# Designing a nanobody against Crl

The target is sigma factor-binding protein Crl from Pseudaeromonas.

Target sequence: MSAMHPNGRHTQDAFMQLGPYLRPEQSDSQRYFFDCLEVCLNLKHEPELREFWGWWLELTPCDSGFAMKSEFGLFSKEGIWEACTPPAKHKAALGASRQQFLGRLEALLTKWQMALVESRPAPASQPDEQPSAEPA

Starting nanobody, numbered sequentially along the chain: DVQLVESGGGLVQPGGSLRLSCAASGDRFTLPLTGWYRQAPGKQRELVATIGSLGSTYYADSVKGRFTISRDNAKNTVYLQMNSLRPEDTAVYYCNALALLLSGRIGNYWGQGTLVTVSS

Modelled complex:
């Protein structure tokens, strides 16, 4: 029997309590999207021309609970997100924030008798495929 | 629609203090990377301060030491504490938030502004 998922509003409310990361405007019962934007470059420019180091995380319902995908990366001045490893001085704080979030998420899902399952991203041999990055 | 709402503006004498608040309307938007900008009459809008999701801050040179940006995640609110105000701080102050979109682009959200007037 597949895991019984709570209704979407209850799930969203619970996920909002895990940190300041949930994007309700990018989330629904089929997908919950989270971001953390922290290190800002080009600070004297208009906001849309600035660059940011951060991470995102996406949860989709599956039979055992939720499947997750996540990336560290840079929102570049070209106006797009690029998956990449932040410089060491920034990765420690960003990595810690994501691990703390994952810990709280796993504890919540355990209370719901659900698993958190890593989704495999597109294989490395498919450099042009980005399943979660399609334009809106 | 995401709507940011600023509050806390007003008339204050030089040397005074004000605290501005920025919140999203309802529970539909958690504040991500957030900043304050200001625009004086006849001037271009300029960055005042910014705070990241984890609390890293930046301040424009003109306000460093006098203004403090902070966030309260439990209240989903970002604050700008403005001390030692000067007449040149007179401006409309705008809250700005940046969030990553599913498309890989940036969502750029502005409030409608709150007026701060520093005058004797």
């Amino acid at each position: 029997m597949s895991a019984m998922h709570p209704n979407g509003r209850h799930t969203q409310d619970a996920f909002m309590q895990l940190g300041p990361y949930l994007r309700p405007e990018q989330s629904d019962s089929q997908r919950y999207f989270f971001d953390c934007l922290e290190v800002c470059l080009n600070l004297k420019h208009e906001p849309e021309l600035r660059e940011f180091w951060g991470w995102w995380l996406e949860l989709t319902p599956c039979d055992s609970g939720f499947a997750m995908k996540s990336e560290f990366g840079l929102f570049s001045k070209e106006g797009i997100w690029e998956a990449c490893t932040p410089p060491a001085k920034h990765k420690a704080a960003l990595g810690a924030s994501r691990q703390q979030f994952l810990g709280r998420l796993e504890a919540l899902l355990t209370k719901w008798q659900m698993a958190l399952v890593e989704s495999r991203p597109a294989p490395a041999s498919q450099p042009d495929e980005q399943p979660s990055a399609e334009p809106a | 629609d995401v709507q940011l709402v600023e509050s806390g503006g007003g008339l204050v004498q030089p040397g005074g203090s004000l605290r501005l608040s920025c919140a999203a309307s309802g529970d539909r938007f958690t504040l991500p990377l957030t900043g304050w900008y200001r625009q004086a009459p006849g001037k271009q809008r300029e960055l005042v301060a910014t705070i990241g999701s984890l609390g890293s801050t930046y301040y424009a040179d003109s306000v460093k030491g006098r203004f403090t940006i902070s966030r309260d995640n439990a209240k989903n609110t970002v604050y700008l504490q403005m001390n030692s105000l000067r007449p040149e701080d007179t401006a409309v102050y705008y809250c700005n938030a940046l969030a990553l979109l599913l498309s890989g682009r940036i969502g750029n959200y502005w409030g409608q502004g709150t007026l701060v007037t520093v005058s004797s």

All structures and changes in binding here are computed predictions, not measurements.

## Variant 1

What does Gly52Asn/Tyr58Ile/Ile106Trp do to the starting nanobody?

Prediction: It makes a far poorer predicted binder, so the start remains the current lead. Originally, binder Tyr58 in CDR2 rests on target Leu43, and Ile106 in CDR3 on target Phe75, while Gly52 grazes target Leu37 and Glu38. The variant cannot be placed reliably, so crowding at 52 or 106 is only a possibility.

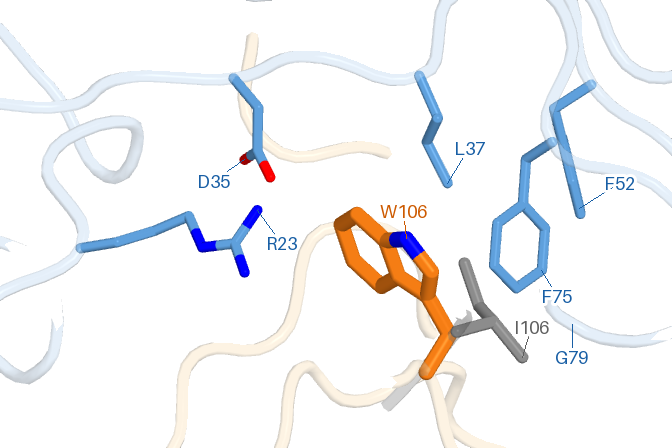
Ile106Trp, with the old side chain gray, the new one orange, and target residues including Phe52 and Phe75 blue. These views use one predicted model apiece and draw its polar contacts as dashes; some don't hold up in repeat predictions, and the text doesn't count them.

## Variant 2

How does Ser53Arg in CDR2 fare?

Prediction: This is a poorer predicted binder and is dropped. Binder Ser53 sits against target Cys36 and hydrogen-bonds to Glu38 and the Leu37 backbone. No dependable structure emerges with arginine, which may be too long for this close approach.

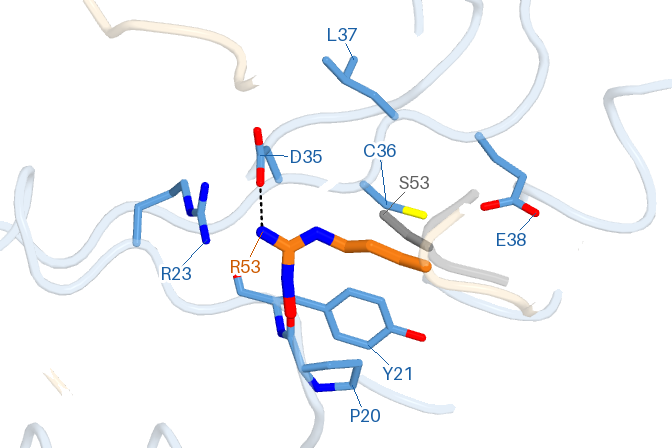
Ser53Arg beside target Cys36, Leu37 and Glu38.

## Variant 3

What follows from Ser53Thr/Leu102Arg?

Prediction: A better predicted binder results and becomes the current lead. Binder Thr53 keeps the bonds to the target's Leu37 backbone and, with its extra methyl group, also meets target Pro20 and Tyr21. In CDR3, Arg102 retains leucine's contacts with target Gln26, Arg31 and Phe33 and adds a salt bridge to Glu58, despite the nearby positive charge of Arg31. Either mutation could account for the gain.

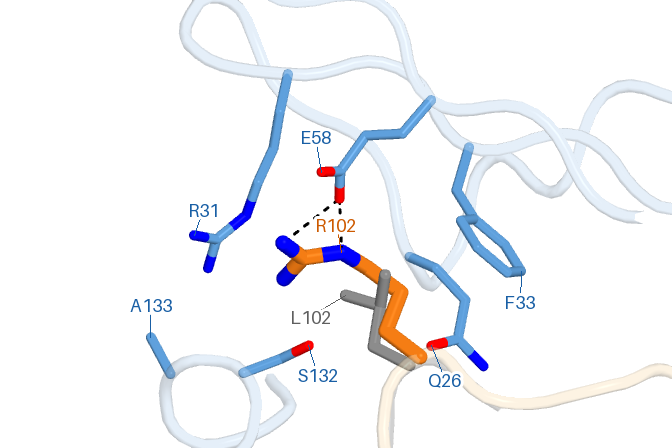
Leu102Arg among target Gln26, Arg31, Phe33 and Glu58.

## Variant 4

How does Gly52Lys/Ala99Phe/Gly104Val compare with the current lead?

Prediction: It is a much poorer predicted binder. In the lead, binder Gly104 shares a backbone hydrogen bond with target Trp81, while Gly52 and Ala99 only brush the target around Leu37. Larger residues may not fit, but the variant has no trustworthy pose to confirm this.

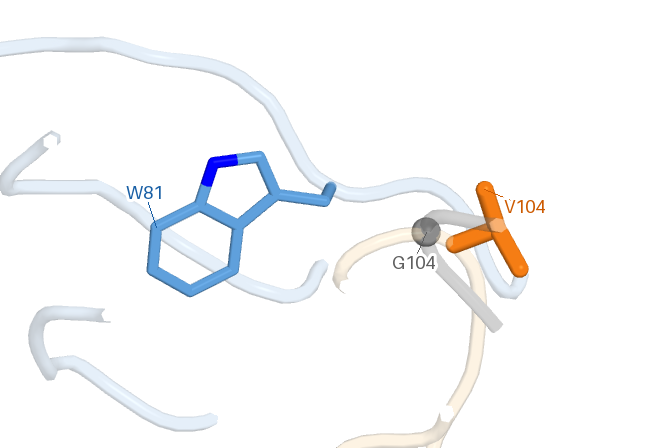
Gly104Val next to target Trp81.

## Variant 5

What happens with Arg28Thr/Leu33Lys in CDR1?

Prediction: The nanobody becomes a far poorer predicted binder and sits differently. Binder Thr28 loses arginine's salt bridge to target Asp13. Lys33 leaves leucine's hydrophobic partners, target Leu37 and Phe52, and bonds to the backbone of Pro20 and Leu22, near positively charged Arg23. Either loss could drive the shift.

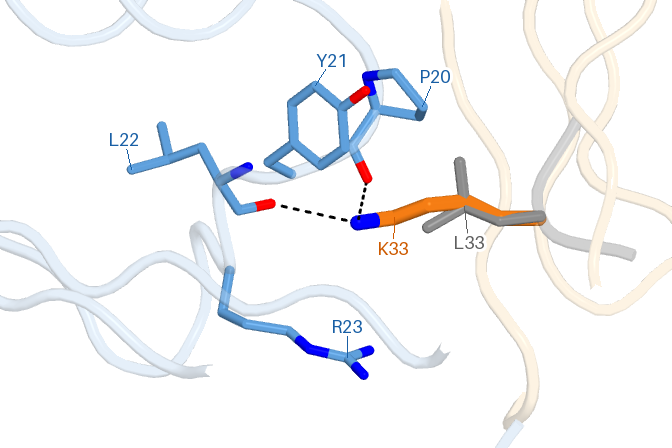
Leu33Lys near target Pro20, Leu22 and Arg23, with the old binder laid onto the new pose.

## Variant 6

What is the effect of Pro32Met/Ser56Asp/Arg105His?

Prediction: Together they give a much poorer predicted binder, with no reliable placement. Binder Ser56 hydrogen-bonds to target Glu38, so an aspartate there might be repelled. Binder Pro32 and Arg105 hardly reach the target, though replacing them could alter their loops.

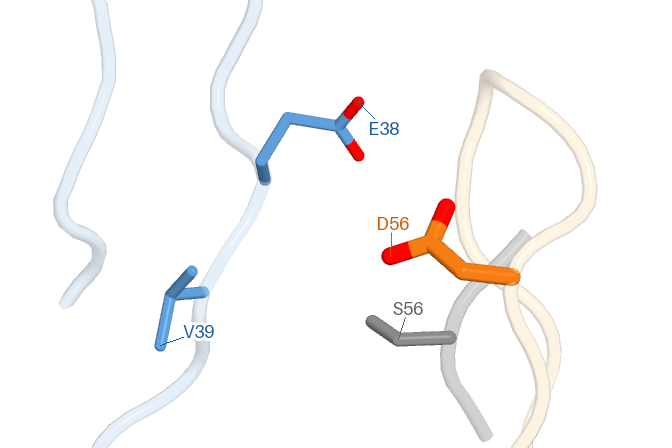
Ser56Asp beside target Glu38 and Val39.

## Variant 7

Where does Arg102Tyr leave the design?

Prediction: It is a better predicted binder and takes over as the current lead. Binder Tyr102 keeps the backbone hydrogen bond to target Gln26 and lies against Arg31 and Phe33. The salt bridge to target Glu58 goes, but so does the like-charge pairing with Arg31, which may make a neutral ring worthwhile in this background.

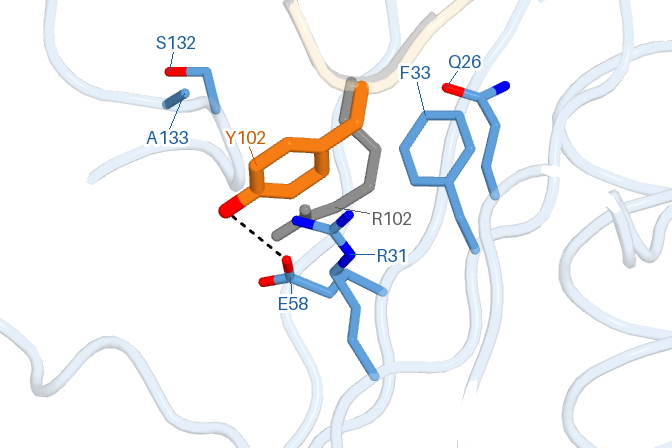
Arg102Tyr with target Arg31, Phe33 and Glu58.

## Variant 8

What comes of Thr30Leu/Gly52Leu/Tyr102Thr?

Prediction: The result is a far poorer predicted binder whose position is uncertain. In the lead, binder Thr30 touches target Pro20, and Tyr102 covers target Arg31 and Phe33. Losing that ring or filling the space beside binder Gly52 could be responsible.

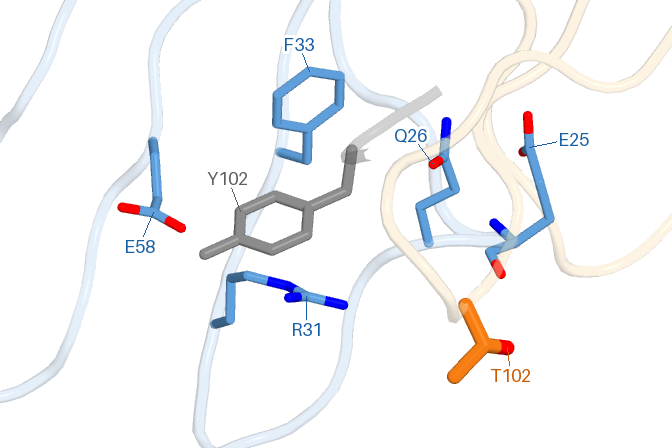
Tyr102Thr near target Arg31 and Phe33, with the variant laid onto the earlier pose.

## Variant 9

How does Thr30Gln/Leu54Tyr/Tyr58Met perform?

Prediction: This better predicted binder becomes the current lead. In CDR1, the longer Gln30 reaches the backbone of target Met16 and Gly19 with hydrogen bonds. In CDR2, Tyr54 trades target Tyr21, Cys36 and Leu94 for Ala96 while keeping Glu38 and Ser97, and flexible Met58 touches target Cys40 as well as Leu43. Their contributions cannot be separated here.

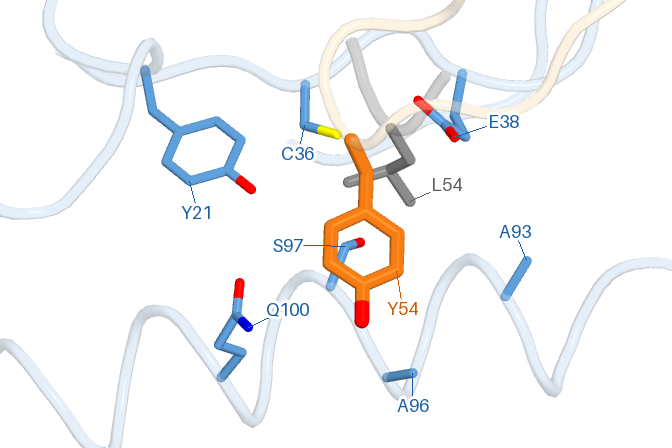
Leu54Tyr among target Glu38, Ala96, Ser97 and Gln100.

## Variant 10

What does Gln30Trp/Met58Leu/Ile106Val change?

Prediction: It yields a much poorer predicted binder, without a dependable pose. Bulky tryptophan may not fit where binder Gln30 bonds to the target backbone. Valine also shortens binder Ile106, which in the lead contacts target Leu37, Phe52 and Phe75.

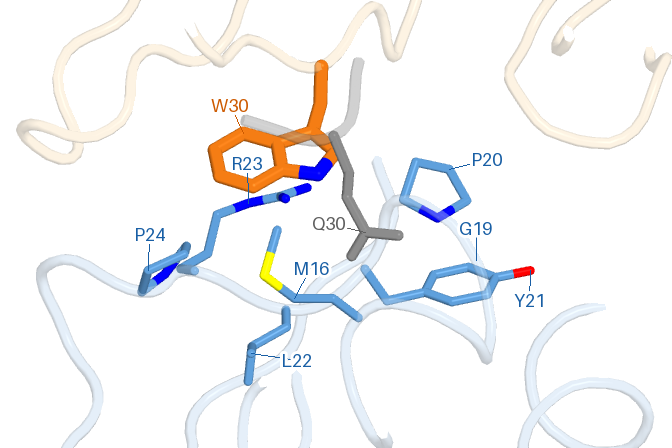
Gln30Trp near target Met16, Gly19 and Pro20.

## Variant 11

How does the design respond to Gln30Ile/Tyr109Asn?

Prediction: It is a comparable predicted binder, and the current lead stays. Binder Ile30 gives up the hydrogen bonds to target Met16 and Gly19 but adds packing against Leu22 and Pro24, which may compensate. In CDR3, Tyr109 only skims target Glu25, so asparagine has little contact to lose.

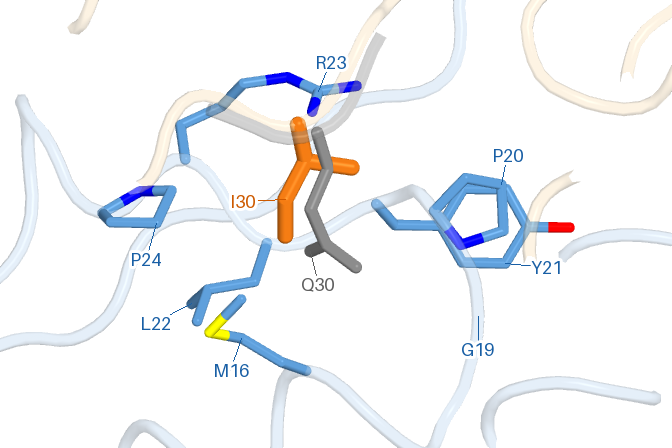
Gln30Ile with target Met16, Pro20, Leu22 and Pro24.

## Variant 12

What does Asn108Tyr do in CDR3?

Prediction: This mutation alone makes a far poorer predicted binder. Binder Asn108 hydrogen-bonds to target Glu48, whereas tyrosine simply leans on Pro47 and Glu48. Binder Gly104 also loses its bond to target Trp81, and Ile106 its contact with target Leu37 and Phe52, suggesting that the ring displaces the loop.

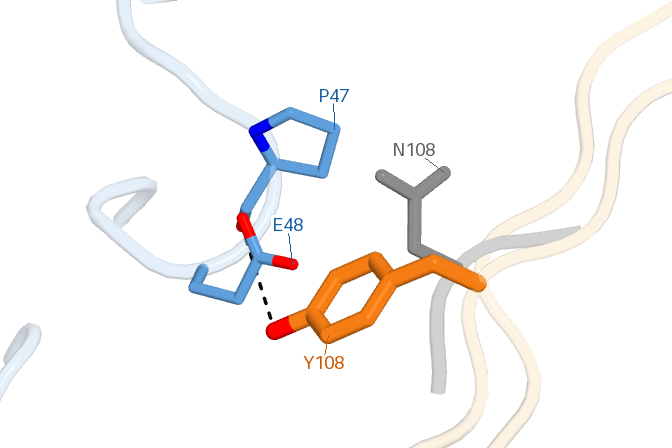
Asn108Tyr beside target Pro47 and Glu48, with the old binder laid onto the new pose.

## Variant 13

How does Met58Ile compare?

Prediction: As a predicted binder it is about equal, so methionine stays. Both side chains contact target Cys40 and Leu43, suggesting that this patch accepts more than one hydrophobic shape.

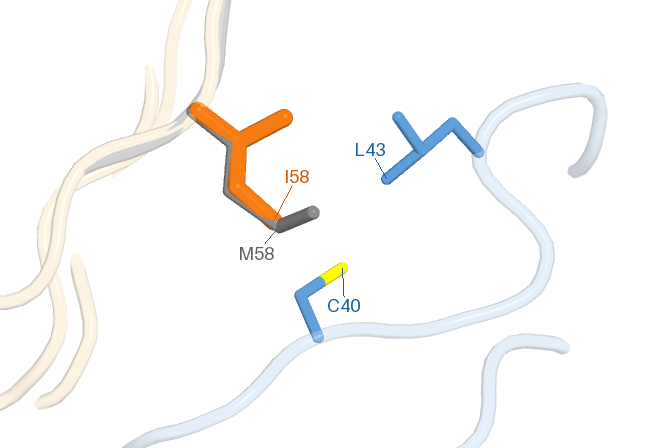
Met58Ile against target Cys40 and Leu43.

## Variant 14

What results from Phe29Tyr/Pro32Asp/Ile106Met?

Prediction: The variant is a far poorer predicted binder and has no reliable pose. In the lead, binder Phe29 and Pro32 merely graze target Glu25 and Arg23, respectively. Methionine may fit target Leu37, Phe52 and Phe75 less well than branched Ile106, but the contacts do not settle the cause.

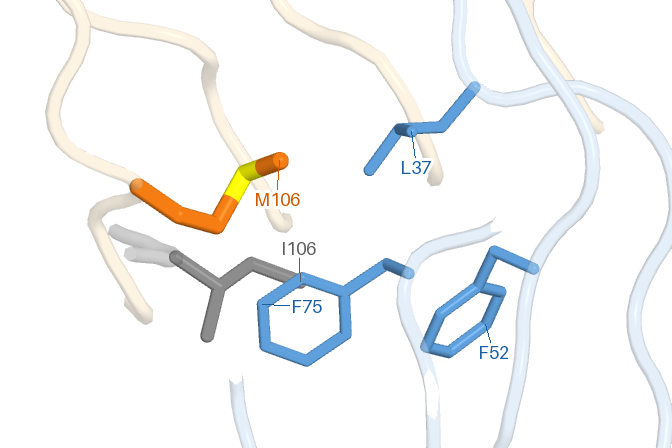
Ile106Met near target Leu37, Phe52 and Phe75, with the variant laid onto the earlier pose.

## Variant 15

What happens with Leu98Thr/Tyr102Arg in CDR3?

Prediction: The pair gives a better predicted binder, now the current lead. The smaller binder Thr98 keeps target Phe52 but releases Pro47. Binder Arg102 regains the salt bridge to target Glu58 and also touches Glu134, while Leu100 gains contacts with target Gln26 and Leu37. Since tyrosine outperforms arginine in variant 7, Thr98 may help directly or let the loop settle in a way that suits arginine.

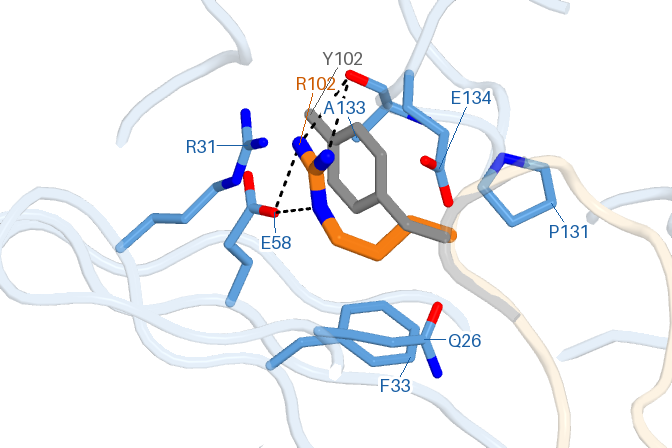
Tyr102Arg among target Arg31, Phe33, Glu58 and Glu134.

## Variant 16

Where does Thr50Val/Gly104Ser leave things?

Prediction: It is much the same as a predicted binder, and neither mutation is kept. Val50 in CDR2 draws back from target Cys40, and binder Ser104 loses the backbone bond to target Trp81. New packing may offset this: binder Met58 meets target Val39 and Cys40, and Ile106 meets target Phe52.

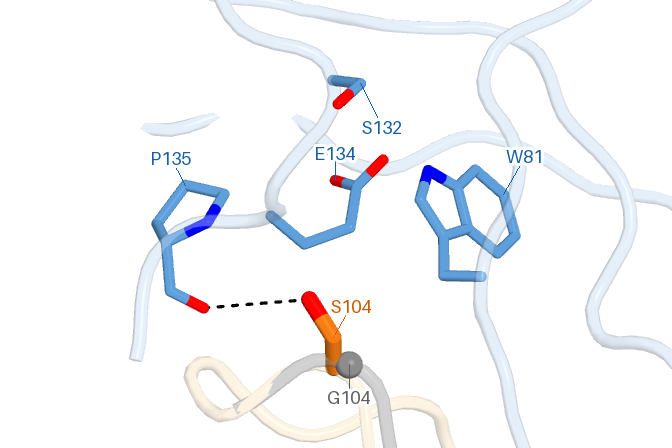
Gly104Ser near target Trp81 and Glu134.

## Variant 17

How does Leu100Asn/Leu101Tyr/Gly104Met fare?

Prediction: These CDR3 mutations make a much poorer predicted binder that cannot be confidently placed. In the lead, binder Leu100 nestles against target Asp35, Leu37, Trp56 and Trp81, and Leu101 against target Gln26. Polar asparagine probably suits that largely hydrophobic pocket badly, though added bulk at 101 or 104 could also matter.

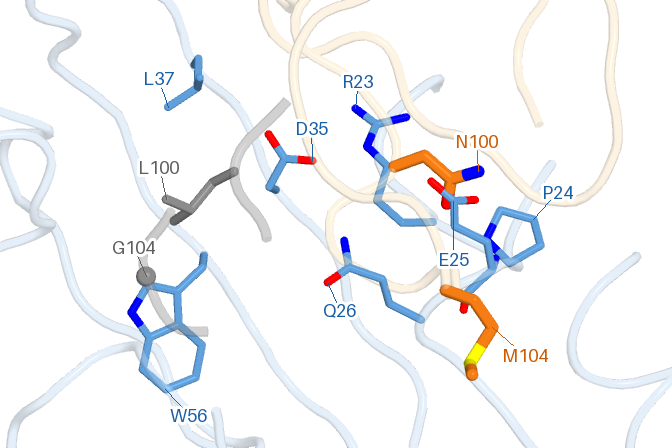
Leu100Asn/Gly104Met near target Gln26, Asp35 and Trp56, with the variant laid onto the earlier pose.

## Variant 18

What is the effect of Thr98Phe/Leu100Arg?

Prediction: A far poorer predicted binder emerges, with no settled pose. Phenylalanine may crowd target Phe52, where binder Thr98 rests. Arginine would bring charge among the hydrophobic partners of binder Leu100, a cost that target Asp35 may not repay.

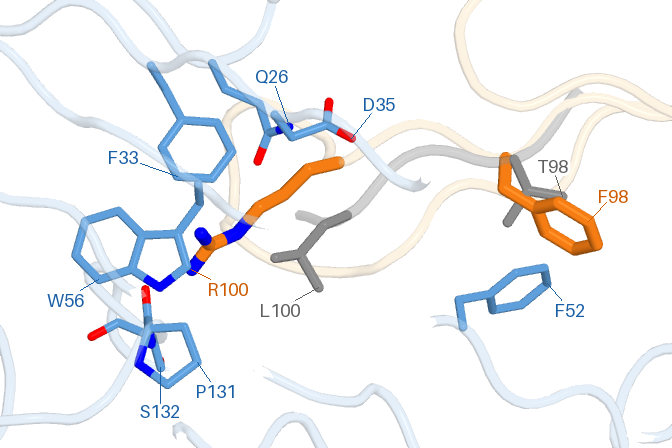
Thr98Phe/Leu100Arg near target Asp35, Phe52 and Trp56, with the variant laid onto the earlier pose.

## The final design

Variant 15 is the best overall and a far better predicted binder than the start, with a confidently modelled interface. It carries Thr30Gln/Ser53Thr/Leu54Tyr/Tyr58Met/Leu98Thr/Leu102Arg.

Final sequence: DVQLVESGGGLVQPGGSLRLSCAASGDRFQLPLTGWYRQAPGKQRELVATIGTYGSTMYADSVKGRFTISRDNAKNTVYLQMNSLRPEDTAVYYCNATALLRSGRIGNYWGQGTLVTVSS

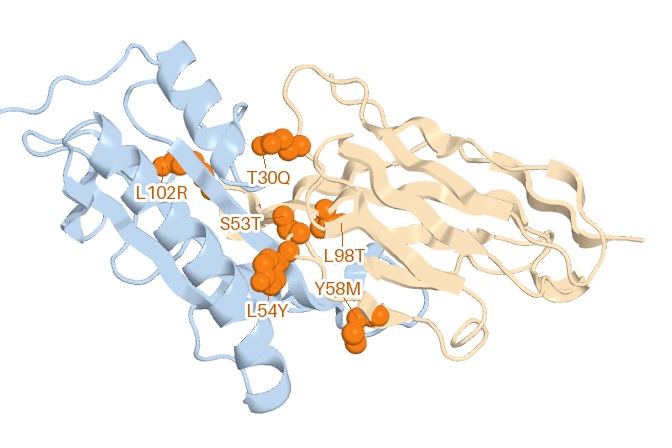
The final complex, with the target pale blue, the binder pale orange, and side chains that differ from the start as orange spheres.

## What Crl wants from a binder

In CDR2, the predictions favor a small hydroxyl residue at 53 against the target's Leu37 backbone, and a neutral hydrogen-bond partner at 56 for target Glu38. Tyrosine fits at 54, and methionine or isoleucine at 58 covers target Leu43. In CDR1, they favor keeping Arg28 by target Asp13 and hydrophobic Leu33 on target Leu37 and Phe52, with glutamine or isoleucine at 30.

In CDR3, the favored designs keep Leu100 against target Trp56 and Trp81, and Ile106 on target Phe75. Position 102 suits a large side chain across target Arg31 and Phe33: tyrosine alongside binder Leu98, or arginine alongside Thr98.

The clearest mutations to avoid are Ser53Arg and Asn108Tyr, each of which lowers predicted binding on its own. The predictions also disfavor enlarging binder Gly52 or placing charge at 33, 56 or 100, although that evidence comes only from combined mutations.